# Fitting a minibinder to the helices of MMS19

The surface in question is a mostly helical patch of MMS19, a nucleotide excision repair protein, here from the fungal family Cunninghamellaceae. It mixes leucines, alanines and other nonpolar residues with polar ones such as serine and glutamine. An 84-residue minibinder covers it, mainly with its first and third helices.

Target sequence: MATTEAPEVIADNVQSLIPALLKLLEPEEKNAMNVRIATLKCLAQFPSSVSRDVLLPYAVYVTKQLGRTLDDKKRLVRKEAVDCRGKWFTITA

Starting binder: QQHRRRRLSRRERRRLLELLEPLIFLLAAARGESRRLRKILRIARSFFKRFKRSPDGISDDDFYRMVRALMRILTEFIAAIIQN

Structure prediction before any mutation:
Amino acid sequence: MATTEAPEVIADNVQSLIPALLKLLEPEEKNAMNVRIATLKCLAQFPSSVSRDVLLPYAVYVTKQLGRTLDDKKRLVRKEAVDCRGKWFTITA
Amino acid sequence: QQHRRRRLSRRERRRLLELLEPLIFLLAAARGESRRLRKILRIARSFFKRFKRSPDGISDDDFYRMVRALMRILTEFIAAIIQN
């Protein structure tokens, strides 16, 4: 659990890191498919690697923003976005 | 609570680095590598290799010093991404 030893450092970085990762997925950024897939894989690790209490304030925001990536032009990106959203839905379930 | 700070177990350290390693290299790929960043990433790559081979061979001080350095790099990348 990344959050138990330095909670303020982790919380500050999660707070900014999540919006930065979501920004890498914006079509306007024009990132390569491999970057978009890697971004989704990183986001998908958070629910199993970071405590629920730290992630809970971001869960609705992340799942809503990933809705845009469900319309990505690449099938592999859309598949990864579905998997990532599913993992984040467990935070609020 | 922050008053009960404790050392991370070997499993917890592995999970933390499993989260950080792909993040560091994703951000380098997305934003490019300055000369300073290239040096730091070379050191980080060596550290990740050492940790994977022998997690118990890395002292607590070296582990937390590396994690602190990686978080500093992430903070710089986050700022650069958000500003653009």

Every structure and effect on binding below is computed by a prediction model rather than measured. Each mutant of the binder is compared with the parent sequence, the best design up to that point.

## Mutant 1: Ile78Ser, Ile82Glu

In the binder's third helix, Ile78 rests on target Ser16, Leu17 and Ala20, and Ile82 shares that alanine. With serine and glutamate in their places, the binder is predicted to bind far less readily. No reliable complex emerges, probably because polar side chains suit this largely nonpolar patch poorly.

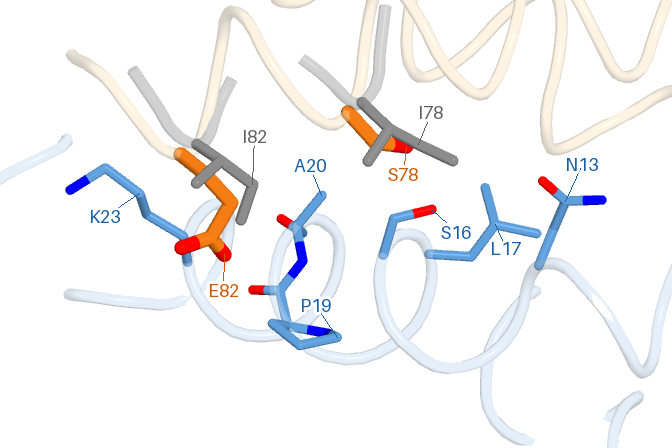
Ile78Ser and Ile82Glu, with old side chains gray, new ones orange, and target residues including Leu17 and Ala20 blue. Each close-up shows one of several predicted models, with close polar atoms joined by dashes; the text follows the consensus of the predictions, so the two can differ.

## Mutant 2: Pro22Val, Thr75Leu, Ile81Leu

Binder Pro22 grazes target Cys42 and Gln45, and binder Thr75 grazes target Asn13. Binder Ile81 sits against target Ala20, Lys23 and Leu24. Predicted binding is greatly diminished by the three changes. The model cannot place the binder with confidence, and no single change can be blamed.

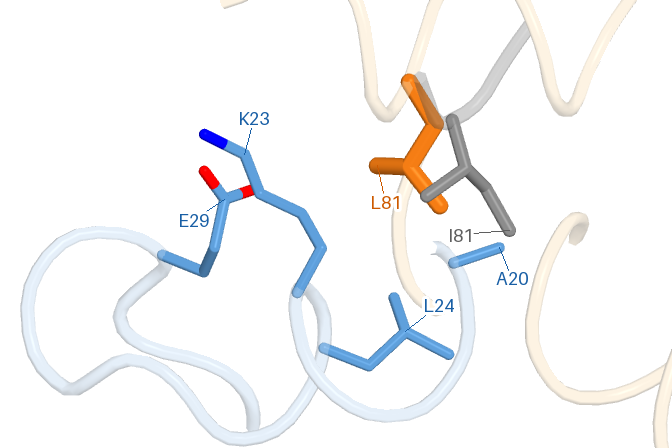
Ile81Leu beside target Ala20, Lys23 and Leu24.

## Mutant 3: Glu12Asn

Glu12, in the binder's first helix, only brushes target Met1. Per the model, asparagine probably leaves affinity about the same, so the parent stays. The new residue has no steady partner, suggesting that this position contributes little here. Binder Glu18 also loses a backbone hydrogen bond to target Gln45, at no evident cost.

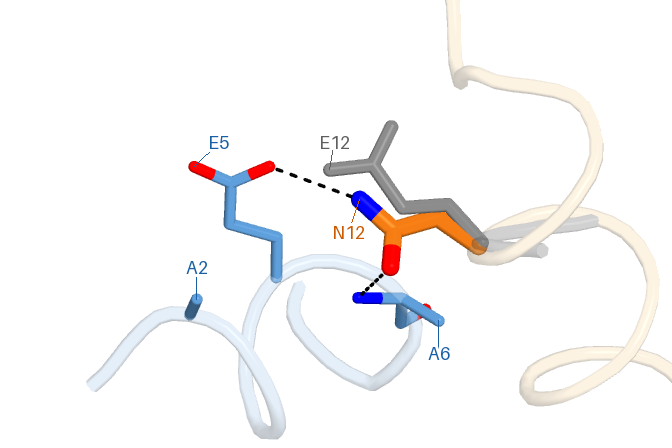
Glu12Asn near target Ala2, Glu5 and Ala6, with the old binder laid onto the new pose.

## Mutant 4: Leu16Phe, Ala30Glu

On the same helix, Leu16 has no steady target contact, while Ala30 meets target Val35. When both changes are applied, binding should weaken sharply. No convincing bound structure results. A charge pressed against valine is a plausible cause, though the bulkier phenylalanine may contribute.

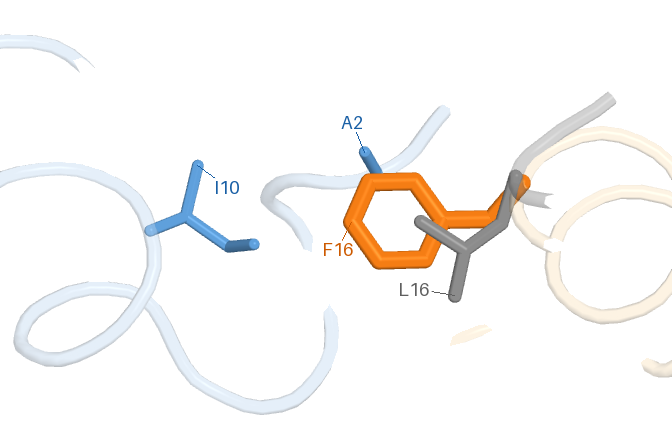
Leu16Phe near target Ala2 and Ile10, with the mutant laid onto the earlier design's pose.

## Mutant 5: Pro22Leu

Binder Pro22, lightly touching target Cys42 and Gln45, becomes leucine. Judged against the parent sequence, this confers diminished predicted binding.

Leucine packs against target Lys41 and Cys42, and contacts appear elsewhere, including a salt bridge from binder Arg31 to target Glu29. However, backbone hydrogen bonds to target Gln45 and Lys23 vanish, so the larger side chain may be shifting the whole binder.

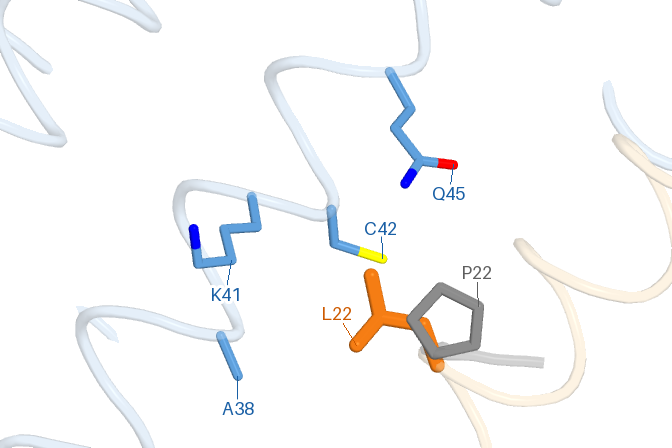
Pro22Leu beside target Lys41, Cys42 and Gln45.

## Mutant 6: Arg6His, Leu23Pro

The binder's loop residue Arg6 skims target Thr4 and Glu5, while its Leu23 nestles among target Leu17, Leu21 and Cys42. Carrying histidine and proline, the binder is expected to bind much less readily, and its placement becomes uncertain. Proline is the likelier culprit, since it removes a nonpolar anchor and tends to break helices.

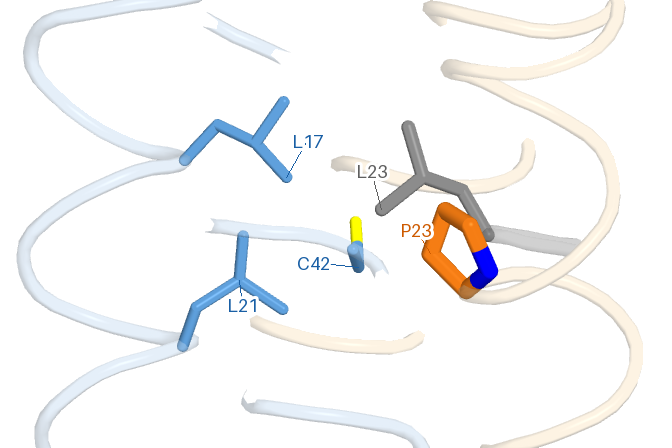
Leu23Pro facing target Leu17, Leu21 and Cys42.

## Mutant 7: Glu18Ala, Leu19Phe, Leu26Tyr

Binder Glu18 makes a backbone hydrogen bond to target Gln45, and binder Leu19 contacts target Gln45, Phe46 and Ser49. Binder Leu26 fits among target Leu24, Ala38, Thr39 and Cys42. Modelled binding is severely reduced by these changes, leaving no dependable complex. The aromatic rings may be too large for spaces that held leucines.

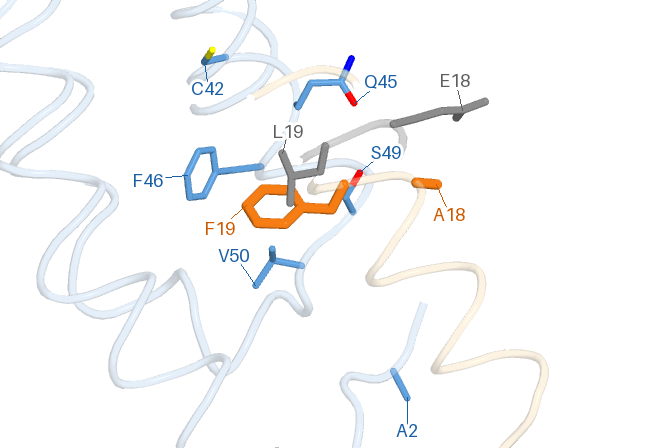
Leu19Phe and Glu18Ala near target Gln45, Phe46 and Ser49.

## Mutant 8: Thr75Ser

Thr75, in the binder's third helix, just reaches target Asn13. Per the model, serine probably boosts affinity, and this mutant becomes the parent sequence. Serine keeps the hydroxyl, drops a methyl group and touches the asparagine just as lightly, so the contacts do not explain the gain.

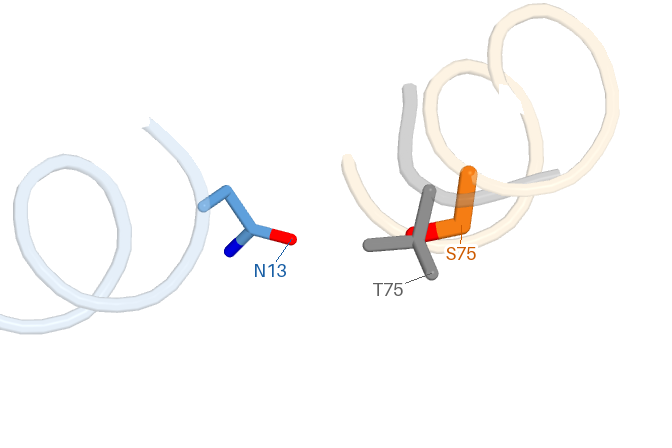
Thr75Ser beside target Asn13.

## Mutant 9: Arg15Gly, Ile82His

Binder Arg15 brushes target Ser48 and Ser49, and binder Ile82 covers target Ala20. With glycine and histidine installed, predicted binding weakens greatly. Glycine still grazes target Ser49 and histidine still covers the alanine. The cost may instead come from glycine loosening the helix, or from histidine's greater polarity.

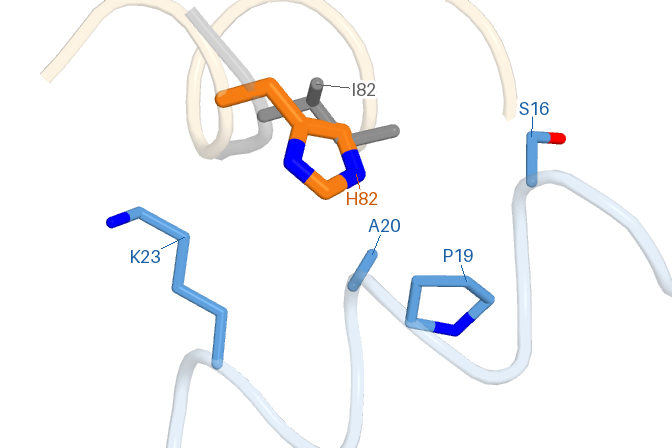
Ile82His near target Pro19, Ala20 and Lys23.

## Mutant 10: Arg4Gln, Leu20Val

Arg4, in the binder's opening loop, has no lasting target contact, whereas binder Leu20 leans on target Ile10. Against the parent sequence, this pair confers far poorer predicted binding, with no trustworthy docking. Valine is shorter and less comfortable in helices than leucine, which could explain the loss.

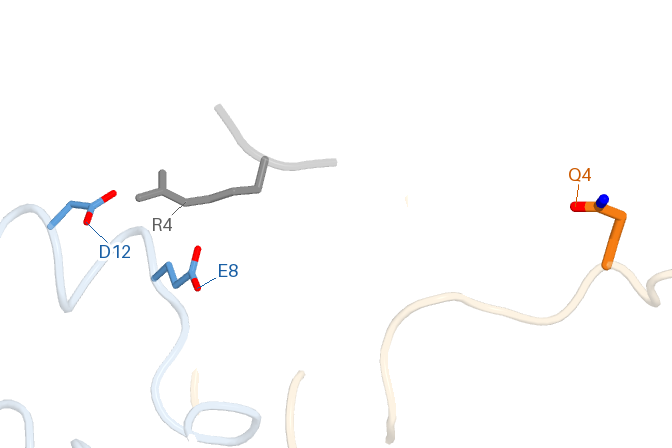
Arg4Gln near target Glu8 and Asp12, with the mutant laid onto the earlier design's pose.

## Mutant 11: Arg6Pro

In the current parent, binder Arg6 has no stable partner on the target. Given proline there, the binder is predicted to bind less readily. Proline finds no partner either, although binder Arg15 gains packing and a backbone hydrogen bond with target Ser49. The contacts leave the decline unexplained.

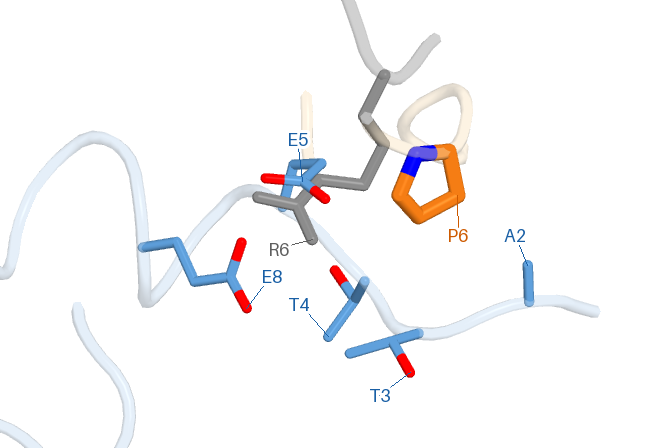
Arg6Pro near target Thr4, Glu5 and Glu8.

## Mutant 12: Met71Gln, Ile78Leu

Along the binder's third helix, Met71 lies on target Val9 and Asn13, and its Ile78 on target Ser16, Leu17 and Ala20. Computed binding is heavily diminished by the pair, and the model settles on no clear arrangement. Glutamine's polar amide may be a poor substitute for methionine against valine, though this mutant cannot separate the changes.

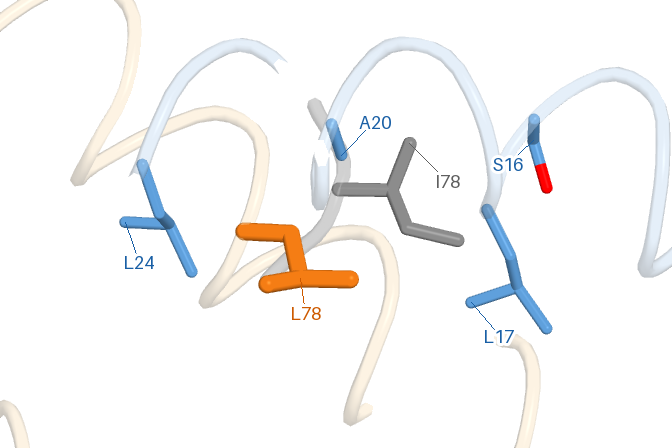
Ile78Leu beside target Ser16, Leu17 and Ala20.

## Mutant 13: Leu8Tyr, Glu12Pro, Arg15Gln

Binder Leu8 skims target Pro7, binder Glu12 rests on target Glu5, and binder Arg15 brushes target Ser48 and Ser49. Per the model, replacing all three probably lowers affinity. The glutamine hydrogen bonds with both serines, but neither tyrosine nor proline holds a contact, and those losses may outweigh the gain.

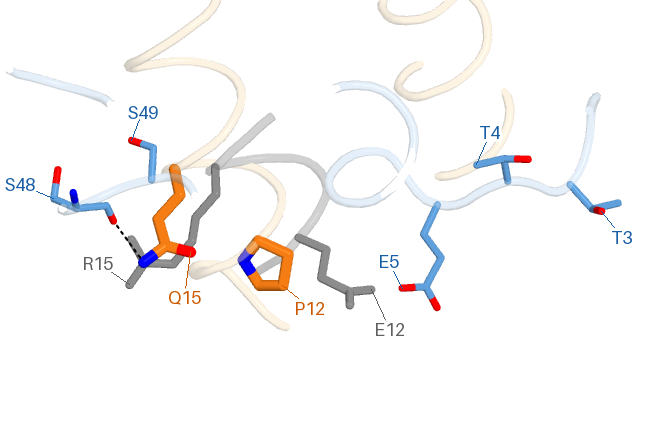
Arg15Gln and Glu12Pro with target Glu5, Ser48 and Ser49.

## Mutant 14: Arg15Asn, Leu19Val, Tyr64Arg

Binder Arg15 lies at the edge of target Ser48 and Ser49, and binder Leu19 contacts target Ile10, Phe46 and Ser49. Tyr64, in the binder's third helix, has no steady partner. When these changes are applied, binding should strengthen, and all three enter the parent sequence.

Asparagine settles against target Ser49, valine keeps target Ile10 and Phe46, and arginine makes no steady contact. Binder Glu18 now packs against target Gln45 and hydrogen bonds to target Ser49. Smaller side chains may let the first helix sit closer, but the credit belongs to the set.

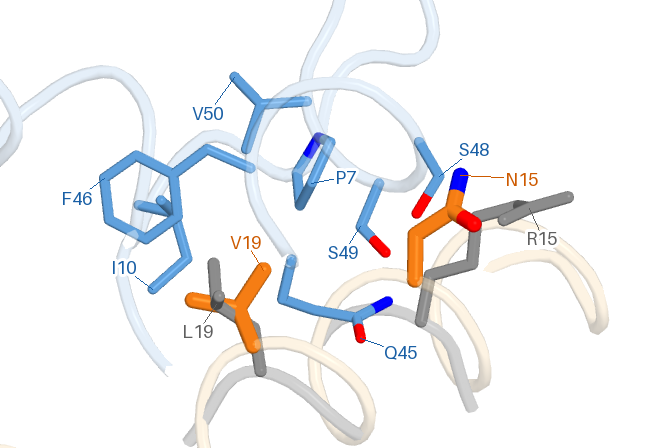
Leu19Val and Arg15Asn near target Ile10, Phe46 and Ser49.

## Mutant 15: Leu16Val, Arg68Lys

Binder Leu16 now touches target Pro7 and Ile10, while binder Arg68 has no persistent contact. Judged against the parent sequence, the pair confers improved predicted binding, and both changes are kept.

Valine retains only target Pro7, and lysine remains unengaged. Binder Glu12, Leu20 and Phe63 gain packing against target Pro7, Ile10 and Ala6, respectively, suggesting a snugger fit around the start of that target helix.

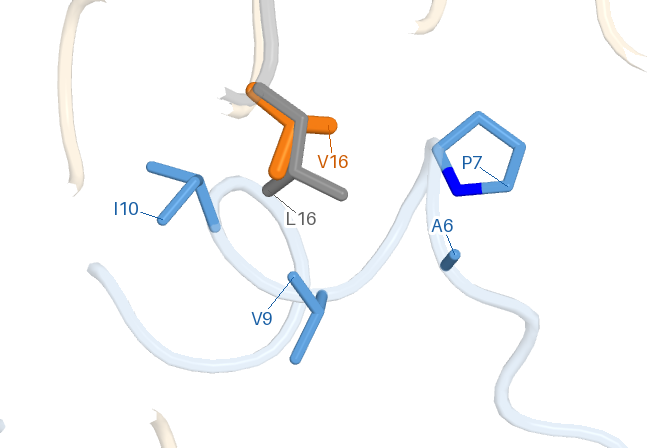
Leu16Val beside target Ala6, Pro7 and Ile10.

## Mutant 16: Leu8Ile, Pro22Gly, Ser75Thr

Binder Leu8 sits on target Pro7 and binder Pro22 on target Cys42, while binder Ser75 has no steady contact. With all three changed, the binder is expected to bind about as before, so the parent stays. Isoleucine preserves the packing, glycine only grazes the cysteine, and threonine brushes target Met1. The individual effects may be small or may cancel.

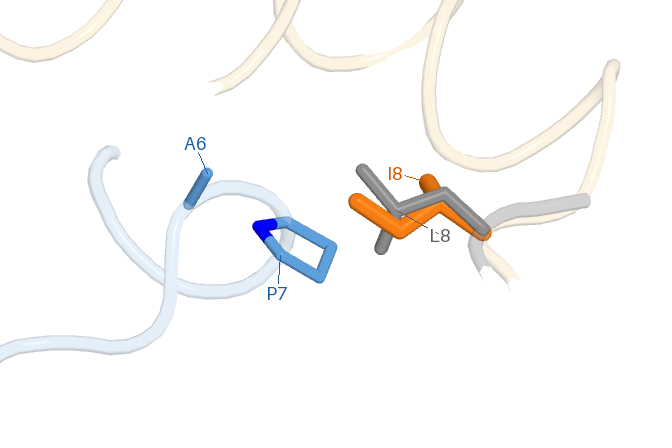
Leu8Ile beside target Ala6 and Pro7.

## Mutant 17: Arg6Pro

Here Arg6Pro is examined in a parent whose Arg6 lightly touches target Pro7 and Glu8. Predicted binding is greatly diminished. Proline holds no contact, and binder Val67 loses its packing against target Ala6. In both parents, a stiffer loop or the lost positive charge could be responsible.

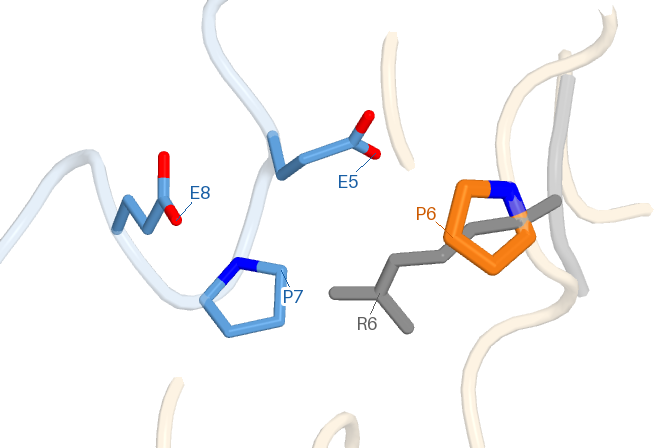
Arg6Pro near target Glu5, Pro7 and Glu8.

## Mutant 18: Glu12Gln

Binder Glu12, now lying against target Pro7, becomes its uncharged counterpart. Per the model, this probably lowers affinity a great deal. Glutamine loses the contact. Asparagine is tolerated in the starting design, so glutamate may matter only in this later arrangement, though the contacts do not show why its charge would help.

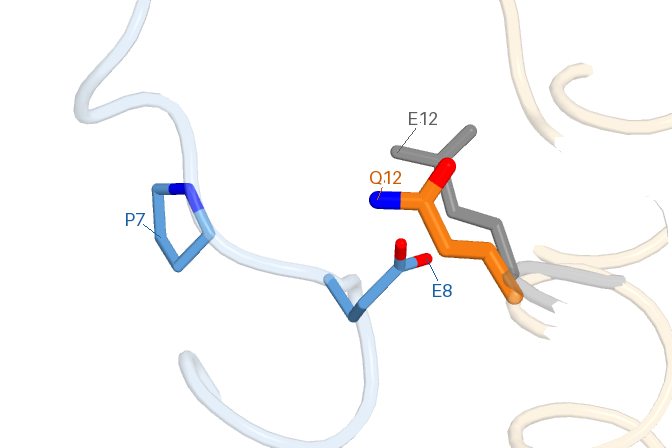
Glu12Gln beside target Pro7 and Glu8.

## Mutant 19: Ile78Leu, Ile81Val

Binder Ile78 covers target Ser16, Leu17 and Ala20, and binder Ile81 covers target Ala20, Lys23 and Leu24. With leucine and valine applied, predicted binding persists roughly unchanged, and the parent is retained.

Leucine keeps target Leu17 and Ala20, while valine preserves its predecessor's contacts, including a backbone hydrogen bond to target Lys23. This tolerance points to Met71Gln as the likelier problem in mutant 12.

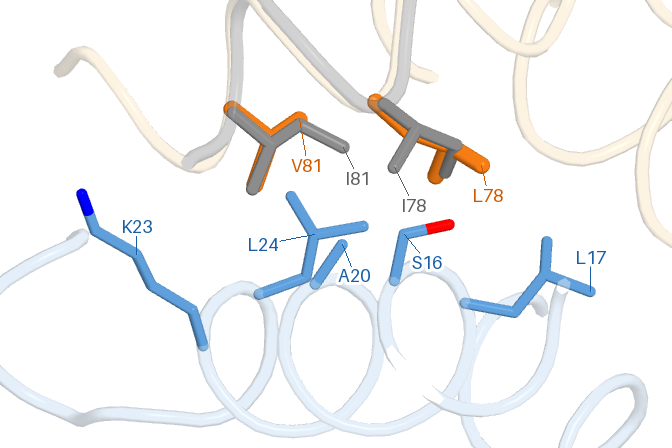
Ile81Val and Ile78Leu against target Leu17, Ala20, Lys23 and Leu24.

## What this target wants

The best design is mutant 15, which carries Arg15Asn, Leu16Val, Leu19Val, Tyr64Arg, Arg68Lys and Thr75Ser. It is predicted to bind far better than the starting design, with a confidently modelled interface.

Final binder: QQHRRRRLSRRERRNVLEVLEPLIFLLAAARGESRRLRKILRIARSFFKRFKRSPDGISDDDFRRMVKALMRILSEFIAAIIQN

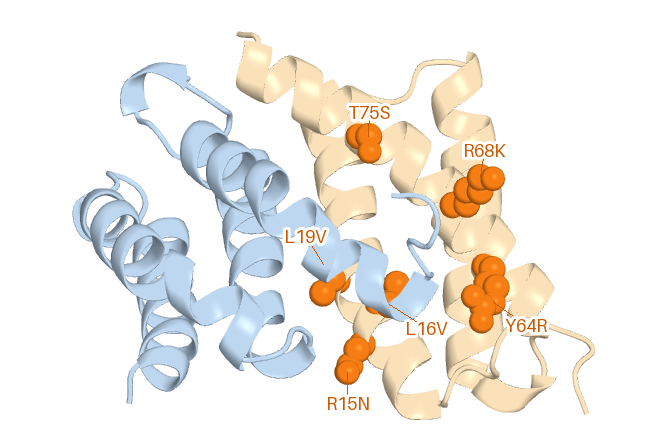
The final complex, with the target pale blue, the binder pale orange and changed side chains as orange spheres.

The predictions favor a nonpolar face built from two binder helices. On the first, Leu23 and Leu26 surround target Cys42, Leu20 meets target Ile10, and little Ala30 meets target Val35. On the third, Met71 covers target Val9, while branched nonpolar residues at 78, 81 and 82 cover target Ala20.

Around that core, they favor a binder combining compact Asn15, Val16 and Val19 with Ser75. Binder Glu18 hydrogen bonds to target Gln45 and Ser49, binder Glu12 rests on target Pro7, and binder Arg64 forms a salt bridge with target Glu5 in the final model.

They disfavor proline at binder position 6, leucine at 22 and glutamine at 12. With less certainty, because those changes come in groups, they also argue against putting polar residues, large aromatic rings or a new proline in place of the core's nonpolar side chains.